Engineer: The target is the rhodanese domain of YrkF, a putative sulfur carrier protein from Bacillus subtilis.

Target sequence: SDESLNILDVREIEEYEKAHIPGVVHIPLGEVEKRANELNENDEIYIICHSGRRSEMAARTMKKQGFKKVINVVPGMRDWTGKTE

Starting nanobody, numbered sequentially along the chain: EVQLVESGGGVVQPGGSLRLSCAASGFTISGYPLYWYRQAAGIERELIASIIGKRLLLYVDSVKGRFTISRDNSENTMYLQMNSLRAEDTGLYYCTASEGILGFGGQGDDEAYWGQGTLVTVSS

The two are predicted to dock like this:
């Protein structure tokens, strides 16, 4: 498996704490605009939420801020079958 | 010239199987998120499966357990194995490669590559 993917989880803290993909960065959607600078804008960033709506919004915000390659993961955690922690 | 070409569609009875292929030329699929969409007559185009990297394989509920998405990077081709086909699976099936933002209907990335579609008809 490709464990080097840079994955950003934009769900709320309660969703994240219940189960999340190991090794992801967590920034709730409402905080993305002011916290995206915690990520490298030249990296390929995969953004996930529960079903895809919030991740699309986050991806568009980050692209406007200069991120070169942002990909919203669809569907989302609802359909994730890999490991969680 | 960049192209995605779907093949493998056809007419099949309910309960049957088909394997769709999506062959890419002009670019290398290994670096791309890849998707299958379908569109039945009178219905909006819908995402059915995605494969991102090696481990992110995702399916909508209506196909989960019946369809399998895969890729063969050495042949520059993505596949969709469709088993236990039902009448409601009838539609035009598109493959897509995108390094951008795509929604459930396939909108949002003007630079995405799309195939022309391959028709699947499930009828008795």
């Amino acid at each position: 498996s490709d464990e080097s993917l840079n994955i950003l989880d934009v769900r709320e803290i309660e969703e994240y704490e219940k189960a999340h993909i190991p090794g992801v960065v967590h920034i709730p959607l409402g905080e993305v605009e002011k916290r995206a600078n915690e990520l490298n804008e030249n990296d390929e960033i995969y953004i996930i939420c529960h079903s895809g709506r919030r991740s699309e919004m986050a991806a568009r915000t980050m692209k406007k801020q200069g991120f070169k390659k942002v990909i919203n993961v669809v569907p989302g955690m609802r359909d994730w079958t890999g490991k969680t922690e | 010239e960049v192209q995605l070409v779907e093949s493998g569609g056809g007419v099949v009875q309910p309960g049957g199987s088909l394997r769709l292929s999506c062959a890419a030329s002009g670019f290398t699929i290994s670096g791309y998120p890849l998707y299958w969409y379908r569109q039945a007559a009178g219905i909006e185009r819908e995402l059915i499966a995605s494969i991102i990297g090696k481990r992110l394989l995702l399916y909508v509920d209506s196909v989960k357990g019946r369809f399998t998405i895969s890729r063969d990077n050495s042949e520059n081709t993505m596949y969709l194995q469709m088993n236990s086909l039902r009448a409601e699976d009838t539609g035009l099936y598109y493959c897509t490669a995108s390094e951008g933002i795509l929604g459930f209907g396939g909108q949002g990335d003007d630079e995405a590559y799309w195939g022309q579609g391959t028709l699947v008809t499930v009828s008795s």

Analyst: All structures and binding outcomes here are computed predictions, not measurements.

Engineer: Would the L58Q variant be preferred over the starting design for engaging the target?

Analyst: No, the start is predicted to bind better and remains the incumbent, our best design so far. Leu58, in the binder's CDR2, rests against the target's Pro75 and Asp79. With glutamine there is no reliable bound arrangement to inspect, but a polar amide is plausibly a poorer partner for the proline ring.

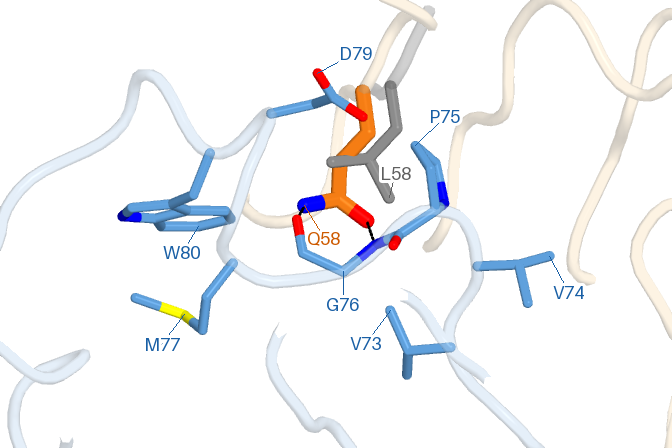
L58Q near target Pro75, Asp79 and Trp80, with the old side chain gray, the new one orange and target residues blue. Throughout, dashed lines are the polar contacts of just the one model drawn; the text counts only contacts that most of the models share.

Engineer: Claim: the L102Y variant and the incumbent bind about equally. True or false?

Analyst: False; the variant is predicted to bind worse. Leu102 in CDR3 hydrogen bonds through its backbone to target Asn72, while the tyrosine variant cannot be placed with confidence. Tyrosine has the same backbone groups, so any harm to that bond would be indirect, perhaps from the larger ring shifting the loop.

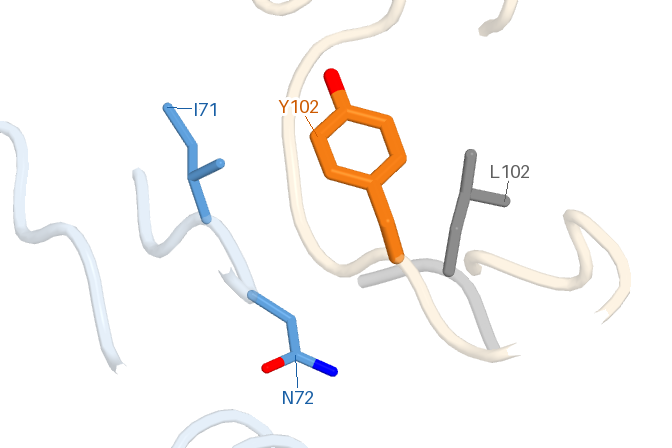
L102Y beside target Ile71 and Asn72.

Engineer: Is L102N tolerated without loss of predicted affinity?

Analyst: No, predicted affinity is lost. The binding geometry is again uncertain, and so is the fate of the bond to target Asn72. Since a large aromatic and a small amide both fall short, leucine's aliphatic shape may help hold this part of CDR3 in position.

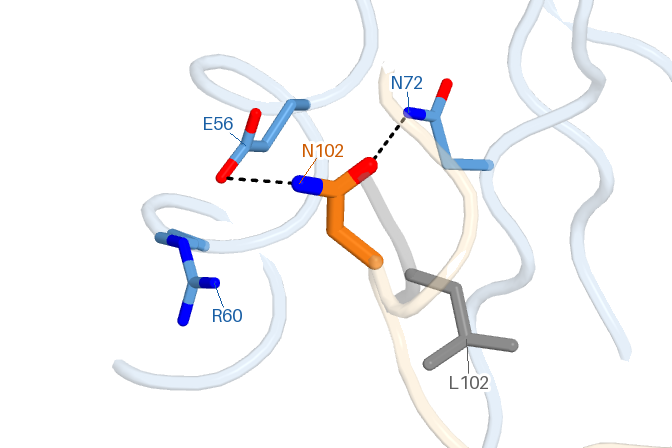
L102N with target Glu56, Arg60 and Asn72.

Engineer: What's the likely effect of G108Y?

Analyst: Likely no real change in predicted binding, so the incumbent stays. Gly108 in CDR3 only grazes target Arg60, and tyrosine finds no lasting partner. Elsewhere, binder Leu58 gains contact with target Gly76, and binder Lys64 with target Asp79, without evident benefit. The added ring appears to go unused.

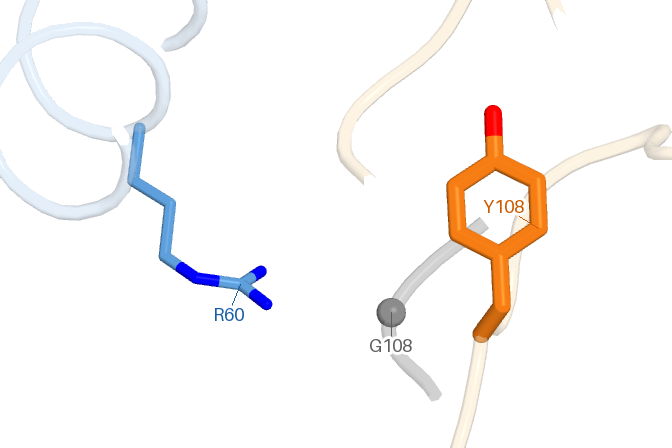
G108Y near target Arg60.

Engineer: Would the G31S variant be preferred over the incumbent?

Analyst: No; neither is predicted to bind better, and glycine stays. This CDR1 position makes no consistent contact with the target as either residue, which probably explains the indifference. A new contact between binder Phe104 and target Gly52 brings no clear advantage.

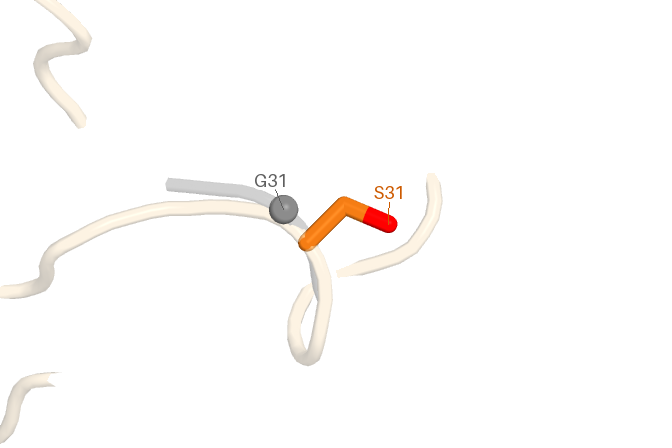
G31S, with no target residue close enough to be drawn.

Engineer: Claim: the Y35W variant and the incumbent bind about equally. True or false?

Analyst: True, about equally in the predictions, so the replacement is not kept. Tyr35 in CDR1 brushes target Ile71, Asn72 and Val74. Tryptophan sits against Ile71 and Val74 and hydrogen bonds to the Val74 backbone. Binder Arg55, Lys64 and Phe104 also gain packing with target Asp2, Asp79 and Gly52, respectively. The contacts do not explain why this fuller interface fares no better.

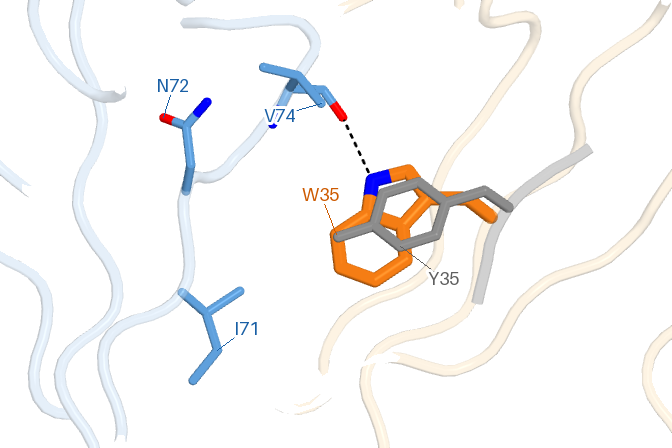
Y35W beside target Ile71, Asn72 and Val74.

Engineer: Is I101R tolerated without loss of modelled affinity?

Analyst: No, modelled affinity drops. Ile101 in CDR3 lies against Glu56, Ala59 and Arg60 on a target helix, and the arginine variant has no dependable placement. Arginine could in principle pair with Glu56, but it also brings positive charge toward Arg60 and gives up a compact hydrophobic side chain, which may matter more.

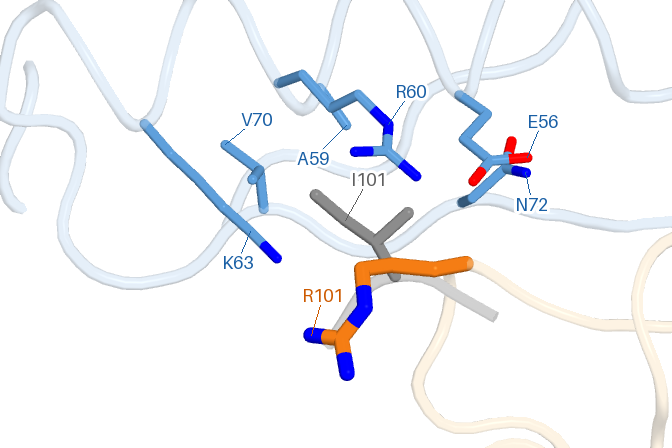
I101R among target Glu56, Ala59, Arg60 and Lys63.

Engineer: What's the likely effect of E99D?

Analyst: Computed binding is essentially unchanged, and the incumbent stands. Glu99 in CDR3 contacts target Lys69 and forms a salt bridge with it. Aspartate preserves both interactions, while binder Lys64 adds packing against target Asp79. A carboxylate seems to serve here at either length.

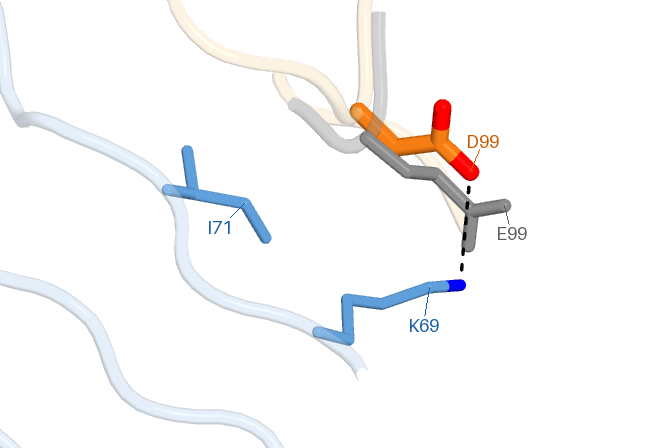
E99D with target Lys69 and Ile71.

Engineer: Would the S50R variant be preferred for engaging the target?

Analyst: No, the incumbent is expected to bind better. Ser50 in CDR2 hydrogen bonds to the backbone of target Val74, whereas arginine leaves the complex poorly defined. A small hydroxyl can work close to the target's main chain, where a long charged side chain probably lacks room.

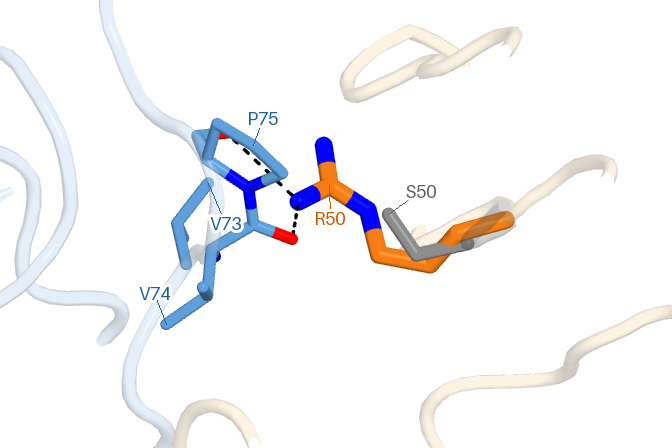
S50R beside target Val73, Val74 and Pro75.

Engineer: Claim: the I101Y variant and the incumbent bind about equally. True or false?

Analyst: False; predicted binding is weaker. Isoleucine's packing against target Glu56, Ala59 and Arg60 gives way to an uncertain arrangement. Tyrosine offers plenty of nonpolar surface, so the result suggests that size and shape also matter at this CDR3 position.

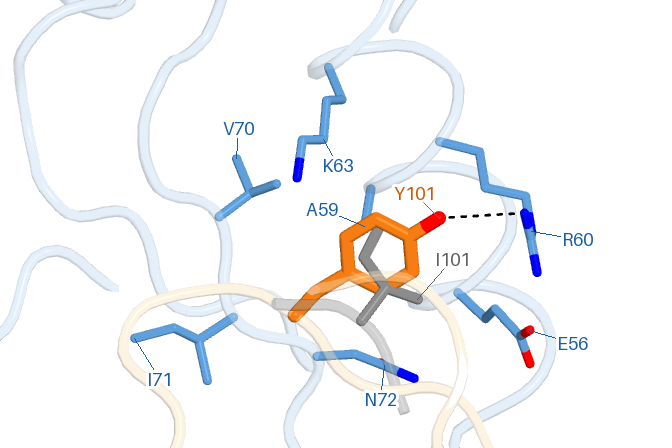
I101Y among target Glu56, Ala59, Arg60 and Val70.

Engineer: What's the likely effect of P33Y?

Analyst: Likely a large loss in predicted binding. Pro33 in CDR1 sits against Ile71 on a target strand, and no trustworthy complex emerges with tyrosine. Proline is compact and restrains the backbone, so the replacement might crowd the strand, loosen the loop, or both.

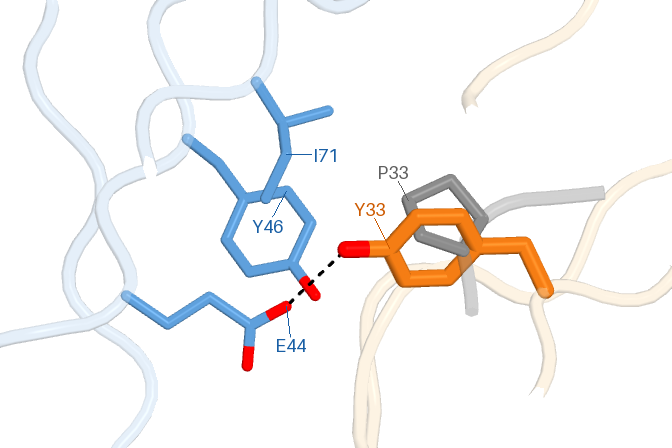
P33Y near target Glu44, Tyr46 and Ile71.

Engineer: Is I101D tolerated without loss of computed affinity?

Analyst: No, computed affinity falls, and the variant's position on the target is unresolved. Aspartate would put a negative charge near target Glu56 and remove nonpolar contact with Ala59. With arginine and tyrosine also worse, the simplest inference is that this helix face favors a moderately sized aliphatic side chain.

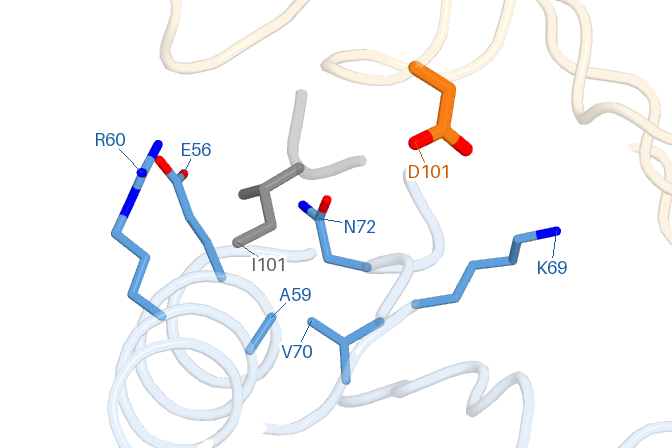
I101D laid onto the earlier design's pose, near target Glu56, Ala59 and Arg60.

Engineer: Would the I52L variant be preferred over the incumbent?

Analyst: Yes, it is predicted to bind better and becomes the incumbent. Ile52 in CDR2 contacts target Tyr46 and Val73; leucine keeps both and reaches Ile71 as well. Moving the branch one carbon outward may fit this hydrophobic patch better.

Other contacts shift too. Binder Tyr35 now presses on target Val74, framework Val60 meets target Pro75, and the backbone of binder Gly53 hydrogen bonds to target Tyr46. Binder Lys64 loses its salt bridge to target Asp79, and binder Glu99 loses both its bridge and its packing with target Lys69. Those charge pairs appear dispensable in this arrangement.

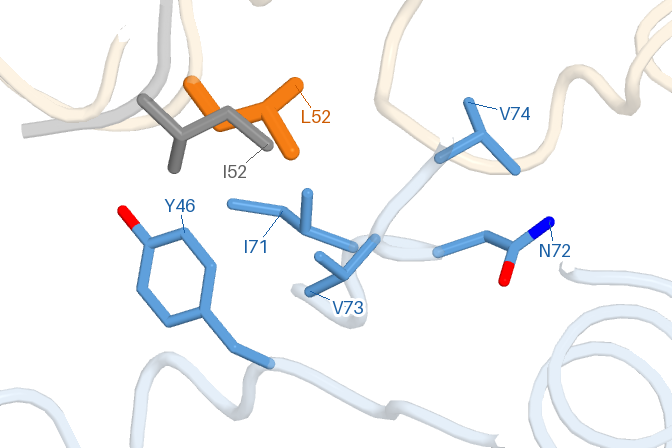
I52L beside target Tyr46, Ile71 and Val73.

Engineer: Claim: with I52L carried forward, the L56N variant and the incumbent bind about equally. True or false?

Analyst: False; the variant is predicted to bind far worse. Leu56 in CDR2 nestles against target Leu5 and Trp80, and with asparagine the binder cannot be positioned reliably. Both partners are hydrophobic, so a shorter, polar side chain would probably cover them poorly and pay a price for shedding its water.

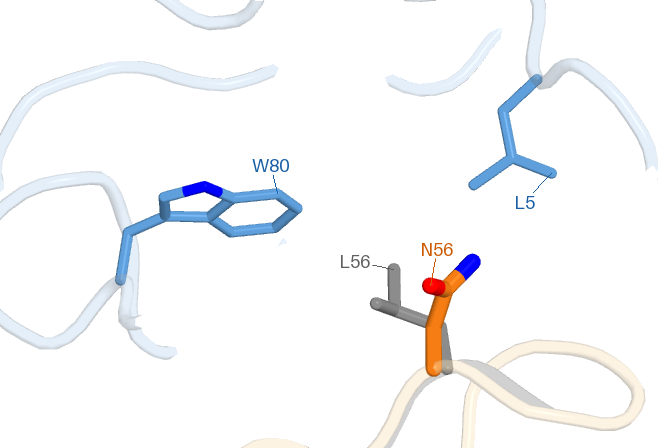
L56N laid onto the earlier design's pose, with target Leu5 and Trp80.

Engineer: Is G53S tolerated without loss of predicted affinity?

Analyst: Yes, and predicted affinity even improves, so G53S joins I52L in the incumbent. At this CDR2 position, glycine's backbone hydrogen bond to target Tyr46 is exchanged for serine packing against the same residue. Binder Leu56 also reaches Tyr46, and framework Asp61 meets target Asp79, while binder Pro33 loses its packing with target Ile71. Closer coverage of Tyr46 may outweigh what is given up.

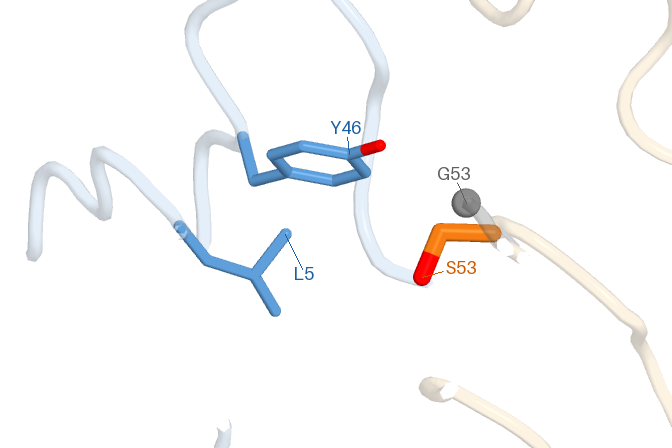
G53S near target Leu5 and Tyr46.

Engineer: What's the likely effect of E99Q?

Analyst: Likely a loss in modelled binding, so glutamate stays. In the incumbent, Glu99 only skims target Lys63, Val70 and Ile71, and glutamine holds no persistent contact. The backbone hydrogen bond between binder Gly100 and target Asn72 disappears, as does the packing of binder Asp61 against target Asp79.

The salt bridge to target Lys69 is already absent, so it cannot account for this trial. Given that aspartate is tolerated in the starting design, negative charge may help position CDR3 or attract the target's lysines from a distance.

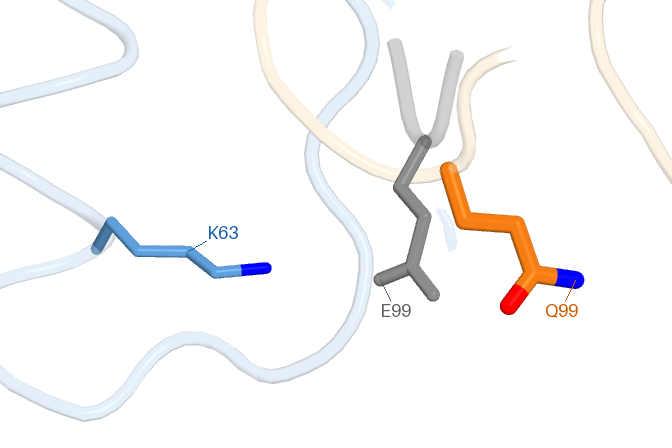
E99Q near target Lys63.

Engineer: Would the I101L variant be preferred over the incumbent?

Analyst: Yes, it is predicted to bind better, and the replacement is kept. In the incumbent, Ile101 rests on target Ala59 and Val70. Leucine makes only light contact with these and with target Glu56, Lys63 and Asn72, while binder Leu56 gains packing against target Val73. The local contacts do not readily explain the gain. Leucine retains the aliphatic character that arginine, tyrosine and aspartate give up, and its different branching may let the rest of the interface settle.

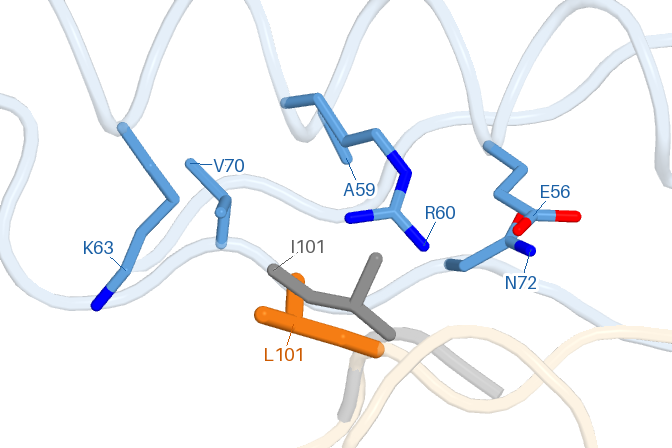
I101L among target Glu56, Ala59, Lys63, Val70 and Asn72.

Engineer: Which design is best overall?

Analyst: The one carrying I52L+G53S+I101L. It is predicted to bind far better than the start, with a confidently modelled interface.

Final sequence: EVQLVESGGGVVQPGGSLRLSCAASGFTISGYPLYWYRQAAGIERELIASILSKRLLLYVDSVKGRFTISRDNSENTMYLQMNSLRAEDTGLYYCTASEGLLGFGGQGDDEAYWGQGTLVTVSS

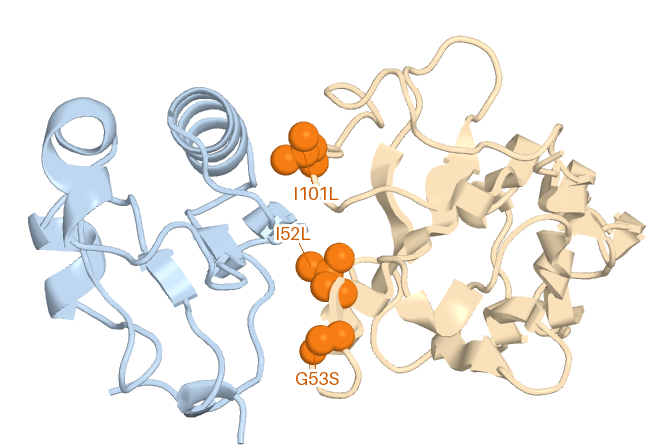
The whole final complex, with the target pale blue, the binder pale orange and the side chains of I52L+G53S+I101L as orange spheres.

Engineer: What does this target want from a binder?

Analyst: The predictions favor a hydrophobic surface centered on CDR2. Binder Leu52 covers target Ile71 and Val73; binder Leu56 covers target Leu5, Tyr46, Val73 and Trp80; and binder Leu58 covers target Pro75 and Trp80. The binder's Tyr35, Leu47 and Val60 extend that surface over target Val74 and Pro75. Small residues suit the close approaches, with binder Ser50 bonding to the target's Val74 backbone and binder Ser53 lying against target Tyr46.

In CDR3, they favor an acidic residue at 99 and leucines at 101 and 102, with the backbones of Gly100 and Leu102 bonding to target Asn72. Binder Phe104, Gln107 and Gly108 add contacts with target Arg78, Glu56 and Arg60, respectively.

They disfavor polar amides at binder positions 56, 58 and 102, bulky replacements at 33, 50 and 102, and charged or aromatic side chains at 101. Extra bulk at 31, 35 or 108 brings no predicted benefit. The favored changes are small adjustments of shape where binder and target already meet.